The target was a RinA-family phage transcriptional regulator from Megamonas.

Target sequence: MTTIQDYQNKNKHDIKYYRKQMSKYLLTYNQIKEGIQFKEEDIKNLEKEYFEVCPAVHKINKSSSQWTIEDKRKYMADKIKAGIVIDKLHIKQIERCLSSISKDKYYDIIPLFYFEHNTIEAIAEKLFCDVITIYRNKKRLLDKMIVCYFGASSILE

Starting minibinder sequence: SGEYMRELLAGKRSDELLRIAYDIIKSNKELTGDELMAITVEAAKKKGFDEEDVEDAVEEILAN

Predicted structure:
Amino acid sequence: MTTIQDYQNKNKHDIKYYRKQMSKYLLTYNQIKEGIQFKEEDIKNLEKEYFEVCPAVHKINKSSSQWTIEDKRKYMADKIKAGIVIDKLHIKQIERCLSSISKDKYYDIIPLFYFEHNTIEAIAEKLFCDVITIYRNKKRLLDKMIVCYFGASSILE
Amino acid sequence: SGEYMRELLAGKRSDELLRIAYDIIKSNKELTGDELMAITVEAAKKKGFDEEDVEDAVEEILAN
Repeated sequence: MTTIQDYQNKNKHDIKYYRKQMSKYLLTYNQIKEGIQFKEEDIKNLEKEYFEVCPAVHKINKSSSQWTIEDKRKYMADKIKAGIVIDKLHIKQIERCLSSISKDKYYDIIPLFYFEHNTIEAIAEKLFCDVITIYRNKKRLLDKMIVCYFGASSILE
Repeated sequence: SGEYMRELLAGKRSDELLRIAYDIIKSNKELTGDELMAITVEAAKKKGFDEEDVEDAVEEILAN
């Protein structure tokens, strides 16, 4: 009888994948937020240059081989804008996940570990807990964030 | 109920496994991850833990 055990093993591998992904998202959270601000400034510079170069003149009927510098700048700005939308949605989802666990007794483990890069031992010292308590609750909180971020499919399939 | 008790006992066993792995890893800092895995699996299997559960515990601690 291996069907039940095989199903349980598959679920453990799926959650392990999501734990790795969620950890990566938390570890890169601040870098992505900073990058959004840089991208927003880049767009403003590109749009300012486009407006100043061609305020009254605009090519109307053209193929890509007839693109002006202004057309290329607009295209680049629109690509960056699309990337910002994706980045902002990603950050918003992480912040919702953090908010969803923010009242937990052990919430502080998450920012201390992922944002401030403390060791488990340092966190245990700061929170006056055994290191096993920190490992257990970090995993429990991460699993709650996974459901919030990835939805029911992360725990069902 | 019986399901509540089984979950409580599973939690205690999971903490025991984490403790075994943590103690071995922190007592053998000179060893590689592969060596730590092998030693921890050997010790924990003697106590009846499933090898995959032991591997998960070791990976969690080493990813610290």

All structures described here, and all gains, losses and neutral effects on binding, were estimated by computation rather than measured.

The first mutant carried arginine in place of both Asp23 and Lys46 of the binder. Judged against the starting design, its predicted hold on the target was looser. Neither Asp23, in helix 1, nor Lys46, in helix 2, had touched the target consistently, and the mutant could not be placed on it reliably, so the contacts did not explain the loss.

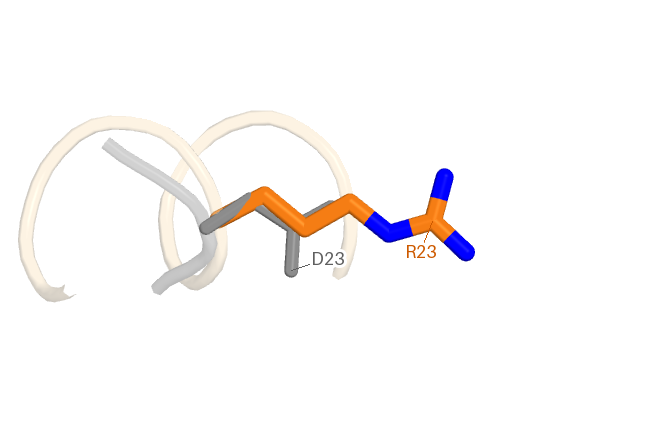
Arginine in place of binder Asp23, with no target residue near enough to draw; close-ups show the old side chain in gray, the new one in orange and target residues in blue. In every panel, a dashed line is a polar contact in that particular model; only those that persist from model to model count as bonds in the text.

The mutant with lysine in place of Glu52 and proline in place of Asn64 was predicted to bind the target better. In helix 3, Lys52 gave up the hydrogen bond from glutamate to target His13. At the binder's C-terminus, Asn64 had rested against target Ile120, whereas Pro64 formed backbone hydrogen bonds to target Ser23 and Tyr114. This anchoring may have outweighed losses elsewhere, including the salt bridge from binder Asp53 to target Lys12, although neither substitution was tested alone. Both were kept, and this mutant became the current lead.

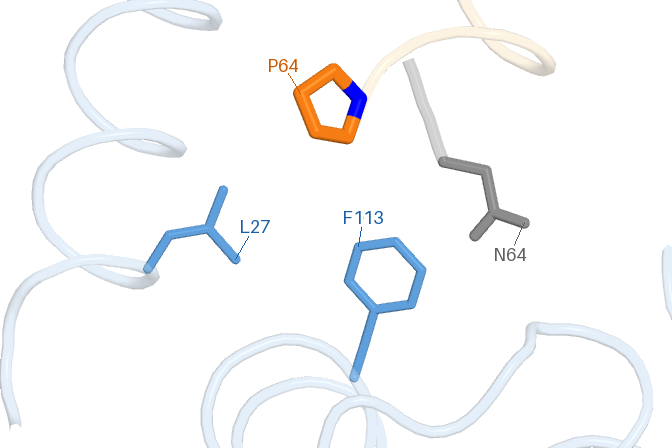
Proline in place of binder Asn64, with the old binder overlaid on the new pose and target Leu27 and Phe113 drawn.

With leucine in place of Tyr22 and phenylalanine in place of Pro64, the binder was modelled as a far looser partner for the target. Tyr22, in helix 1, had hydrogen-bonded to target Glu121 and lain against that residue, Val131 and Tyr135. Leucine lacked both the hydroxyl and the ring, while phenylalanine may have disturbed the terminal anchor. No dependable bound arrangement emerged, and the two effects could not be separated.

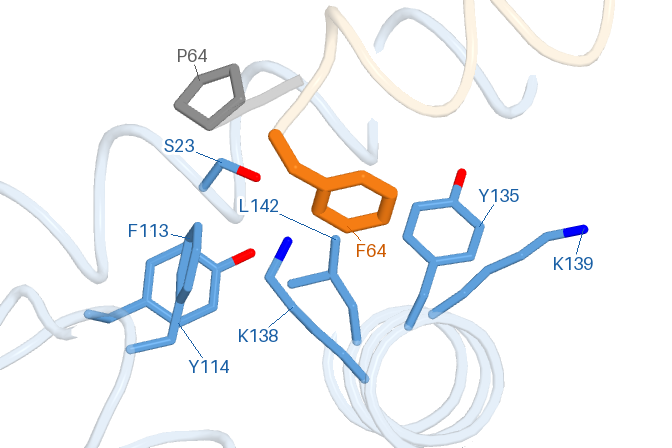
Phenylalanine in place of binder Pro64, with target residues including Ser23, Phe113, Tyr114 and Tyr135.

The mutant with asparagine in place of Tyr22 probably bound the target far worse, according to the prediction. Its position on the target was uncertain, and here a single substitution was responsible. Asparagine, although able to form hydrogen bonds, was presumably too short to reach target Glu121 and too small and polar to cover Val131 and Tyr135 as the aromatic ring had.

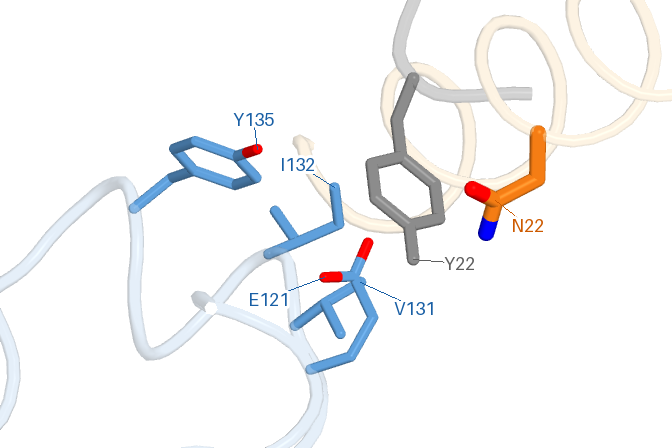
Asparagine in place of binder Tyr22, overlaid on the earlier pose beside target Glu121, Val131, Ile132 and Tyr135.

Glutamine in place of Leu18 gave a predicted hold looser than that of the current lead. Both side chains reached from helix 1 to target Ile132, but a polar amide was probably a poorer match for this hydrocarbon surface. Elsewhere, binder Pro64 came against target Leu27 and lost its backbone hydrogen bond to Ser23.

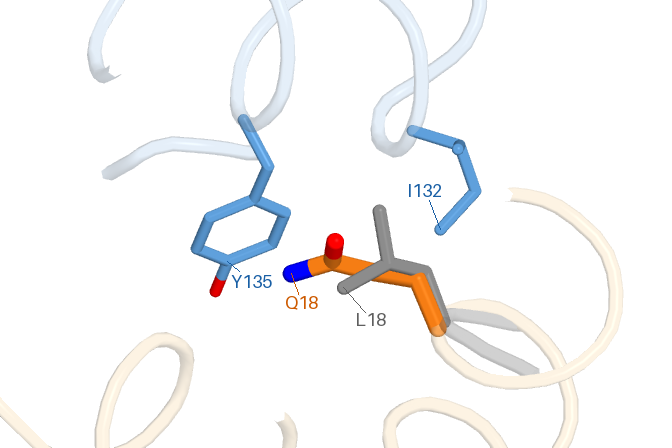
Glutamine in place of binder Leu18, with target Ile132 and Tyr135.

The mutant with glycine in place of Arg19 and proline in place of Glu60 was computed to bind far worse. Binder Arg19 had formed a salt bridge with target Asp130 and leaned on Ile132, while binder Glu60 had paired with target Lys139. The mutant yielded no trustworthy model of the complex. Besides removing these charge pairs, the substitutions may have destabilized helices 1 and 3, glycine through its flexibility and proline through its missing backbone amide hydrogen.

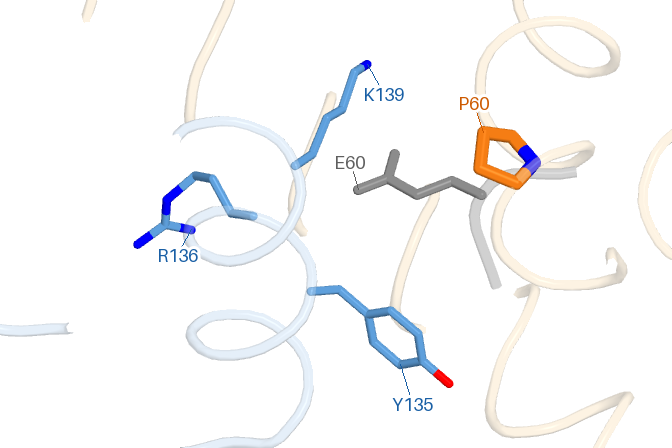
Proline in place of binder Glu60, overlaid on the earlier pose beside target Tyr135, Arg136 and Lys139.

When serine was put in place of Pro64, the target was expected to find the binder a looser partner. Ser64 sat against target Phe113, Ile120 and Tyr135, but the backbone hydrogen bonds to Ser23 and Tyr114 were gone. Binder Glu60 also switched its salt bridge from target Lys139 to Lys138. The proline ring had plausibly held the chain end in a geometry that the more flexible serine did not maintain.

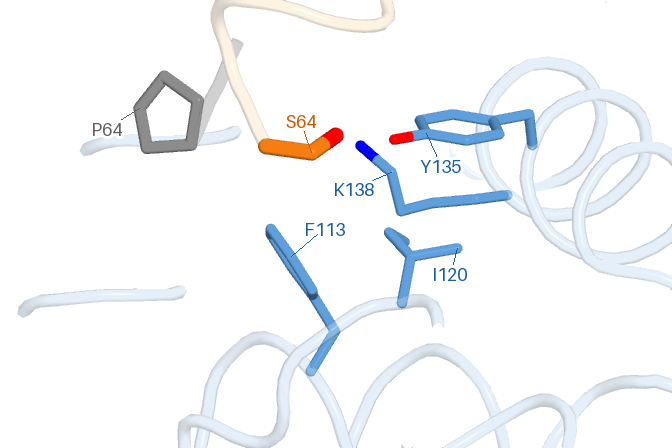
Serine in place of binder Pro64, with the old binder overlaid on the new pose and target Phe113, Ile120, Tyr135 and Lys138 drawn.

The mutant with phenylalanine in place of Leu18 and lysine in place of Arg19 probably bound far worse, as modelled. Phe18 reached target Tyr135 as well as Ile132, but Lys19 only grazed Ile132 and made no salt bridge with target Asp130. Keeping the positive charge thus did not preserve the arginine's contacts in this mutant. Loss of the broad guanidinium group, a poor fit of the larger ring, or both could have been responsible.

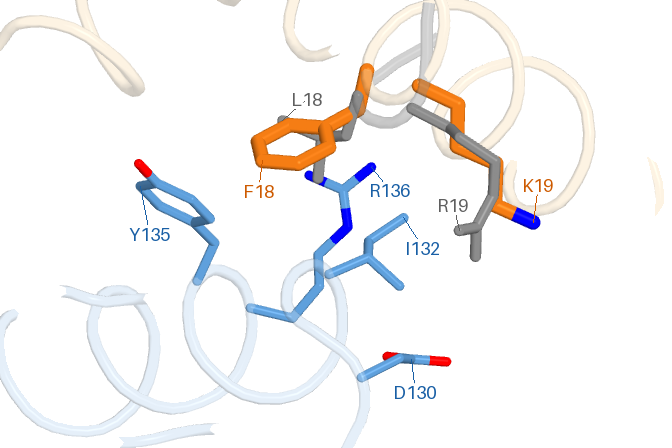
Phenylalanine and lysine in place of binder Leu18 and Arg19, with target Asp130, Ile132, Tyr135 and Arg136.

With tryptophan in place of Asp56, the binder's computed hold was looser than the current lead's. The helix 3 aspartate had formed a salt bridge with target Lys16; the tryptophan lay against target Lys139 instead, and the binder shifted. Binder Glu60 left Lys139 for Lys138, and Pro64 lost its bond to target Ser23. The new packing apparently did not repay the lost charge pair and the displacement.

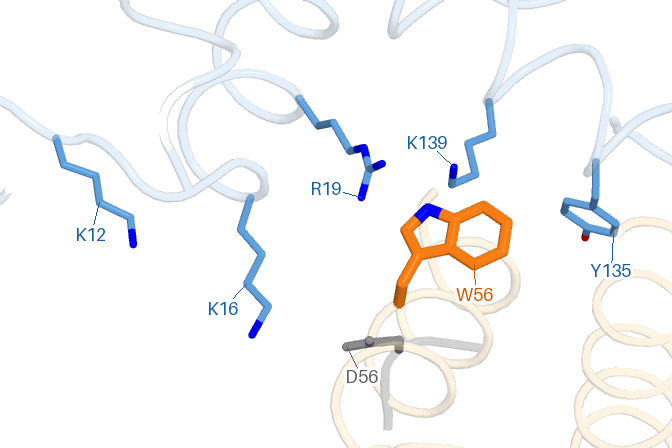
Tryptophan in place of binder Asp56, with target Lys12, Lys16, Arg19, Tyr135 and Lys139.

The mutant with valine in place of Ile61 and leucine in place of Pro64 was predicted to bind far worse. Ile61, in helix 3, had nestled against target Tyr135, and Pro64 had secured the chain end. A shorter side chain at the former position and a less constrained backbone at the latter may have loosened this whole region, but the bound structure was too uncertain to confirm either effect.

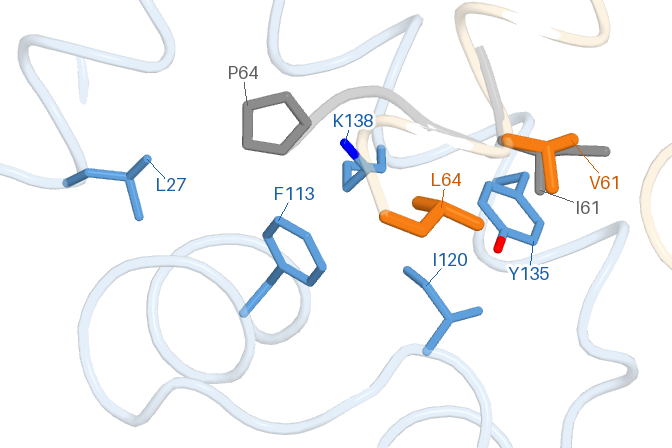
Valine and leucine in place of binder Ile61 and Pro64, overlaid on the earlier pose beside target Leu27, Phe113, Ile120, Tyr135 and Lys138.

Tyrosine in place of Arg19 made the binder a looser partner in the prediction. Tyr19 still touched target Ile132 and both contacted and hydrogen-bonded to Asp130, while binder Ser14 and Leu18 gained contacts with target Arg136. That these additions did not suffice suggested that Asp130 was better served by a charged guanidinium group than by a neutral hydroxyl.

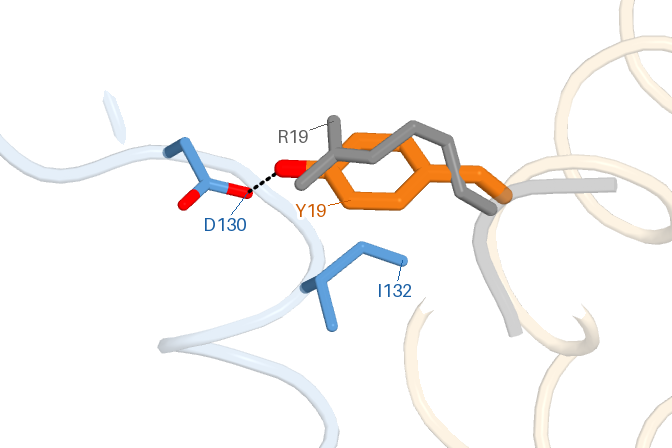
Tyrosine in place of binder Arg19, with target Asp130 and Ile132.

The mutant with glutamate in place of Arg6 probably bound about as well as the current lead, by the computed estimate. Neither residue at this helix 1 position engaged the target steadily, which may explain why a charge reversal was tolerated. Binder Pro64 traded its bond to target Ser23 for contact with Leu27, at no evident net cost. The substitution was not retained.

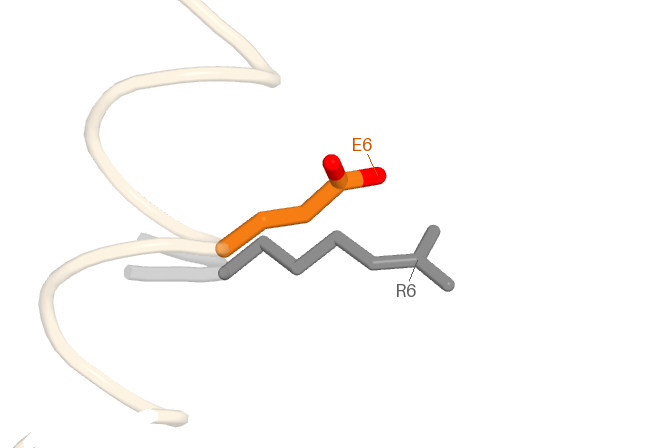
Glutamate in place of binder Arg6, with no target residue close enough to show.

Glutamine in place of Glu60 gave a firmer predicted hold than the current lead had. Gln60 stayed against target Lys139 and, although the salt bridge was lost, gained a hydrogen bond to the backbone of target Tyr135. Unlike a carboxylate, its amide could donate to a backbone carbonyl, and it probably cost less to withdraw from water. Gln60 joined Lys52 and Pro64 in the current lead.

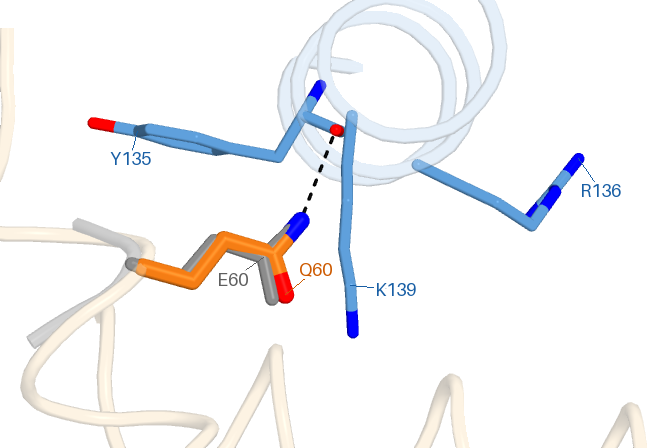
Glutamine in place of binder Glu60, with target Tyr135, Arg136 and Lys139.

The mutant with arginine in place of Gly11 and alanine in place of Gly33 was modelled as binding better. Neither glycine had made a lasting contact. Arg11, in helix 1, now lay against target Arg136 despite their like charges, as arginines can when their flat guanidinium groups stack. Ala33 made no steady contact but may have stabilized helix 2. Their contributions were not separated, and both were carried into the current lead.

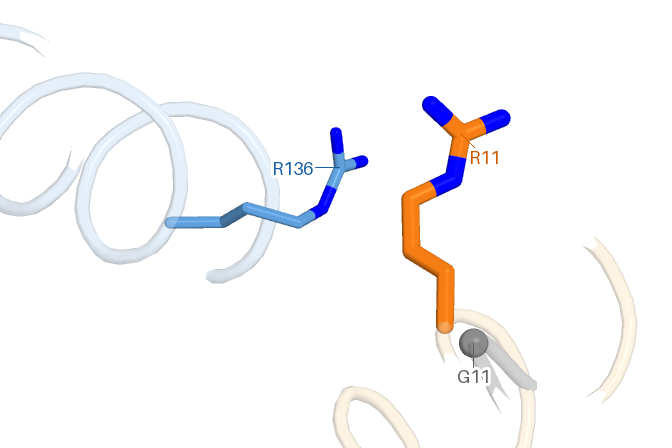
Arginine in place of binder Gly11, with target Arg136.

With tyrosine in place of Asp56 and leucine in place of Ile61, the target was expected to find the binder a looser partner. Tyr56 hydrogen-bonded to the target's Arg19 and rested on its Lys139, but the salt bridge to target Lys16 was lost. Leu61 kept the contact with target Tyr135. Together with the tryptophan result, this pointed to a need for negative charge at position 56, although an effect of leucine could not be excluded.

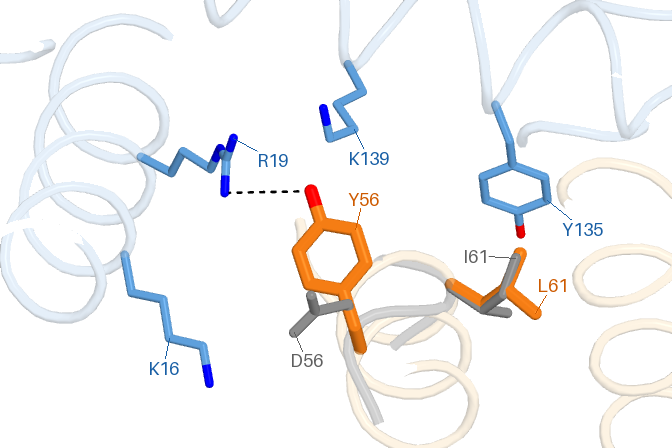
Tyrosine and leucine in place of binder Asp56 and Ile61, with target Lys16, Arg19, Tyr135 and Lys139.

The mutant with alanine in place of Arg11 and isoleucine in place of Ala57 probably bound worse, according to the prediction. Ala11 no longer reached target Arg136, consistent with a useful role for the arginine pairing. Position 57 had no persistent target contact before or after, but the bulkier, branched isoleucine might have disturbed helix 3, so the cause remained ambiguous.

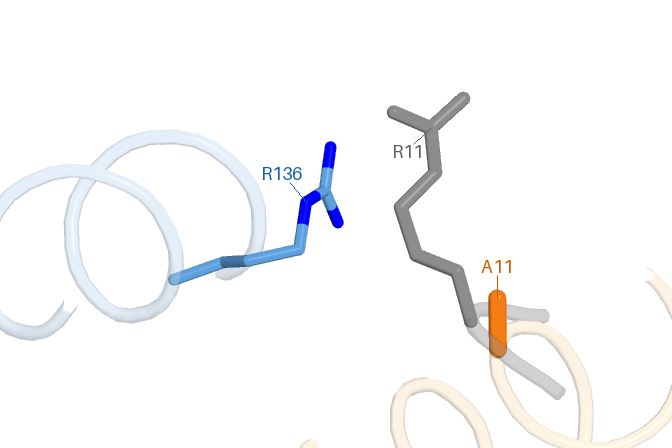
Alanine in place of binder Arg11, with target Arg136.

The best design overall carried the new residues Arg11, Ala33, Lys52, Gln60 and Pro64. It was predicted to bind far better than the starting design, and its interface was modelled with confidence.

Final sequence: SGEYMRELLARKRSDELLRIAYDIIKSNKELTADELMAITVEAAKKKGFDEKDVEDAVEQILAP

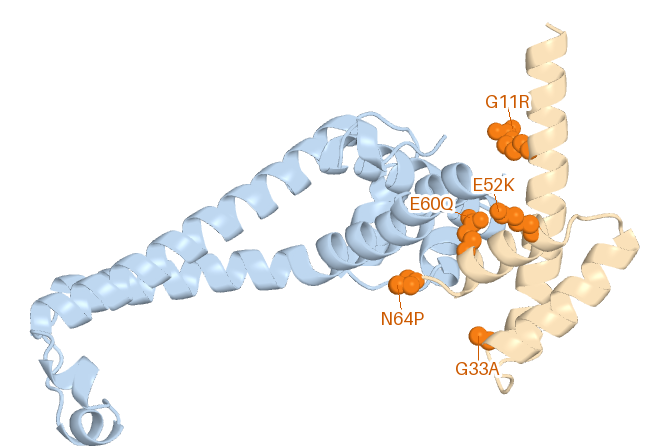
The whole final complex, with the target in pale blue, the binder in pale orange and side chains that differ from the start as orange spheres.

Taken together, the predictions favored a binder that covered target Val131, Ile132 and Tyr135 with nonpolar surface and matched the polar groups around them. On binder helix 1, this meant hydrophobic Leu18 on Ile132, Arg19 paired with target Asp130, and Tyr22 supplying both a ring and a hydroxyl for target Glu121. Binder Asp15 and Lys26, never varied, formed salt bridges with target Arg136 and Glu121, respectively, and Arg11 appeared useful beside Arg136. On helix 3, the favored design had acidic Asp56 and the untested Glu59 facing target Lys16, a neutral amide at position 60 for the backbone of Tyr135, and aliphatic Ile61 against that same tyrosine. Proline was preferred at position 64, where it touched target Leu27 and made backbone hydrogen bonds to Ser23, Tyr114 and Lys138. The predictions disfavored shrinking binder Tyr22, replacing Arg19 or Pro64, making position 18 polar and putting a large aromatic residue at position 56, as well as, less conclusively, introducing glycine or proline within the contacting helices.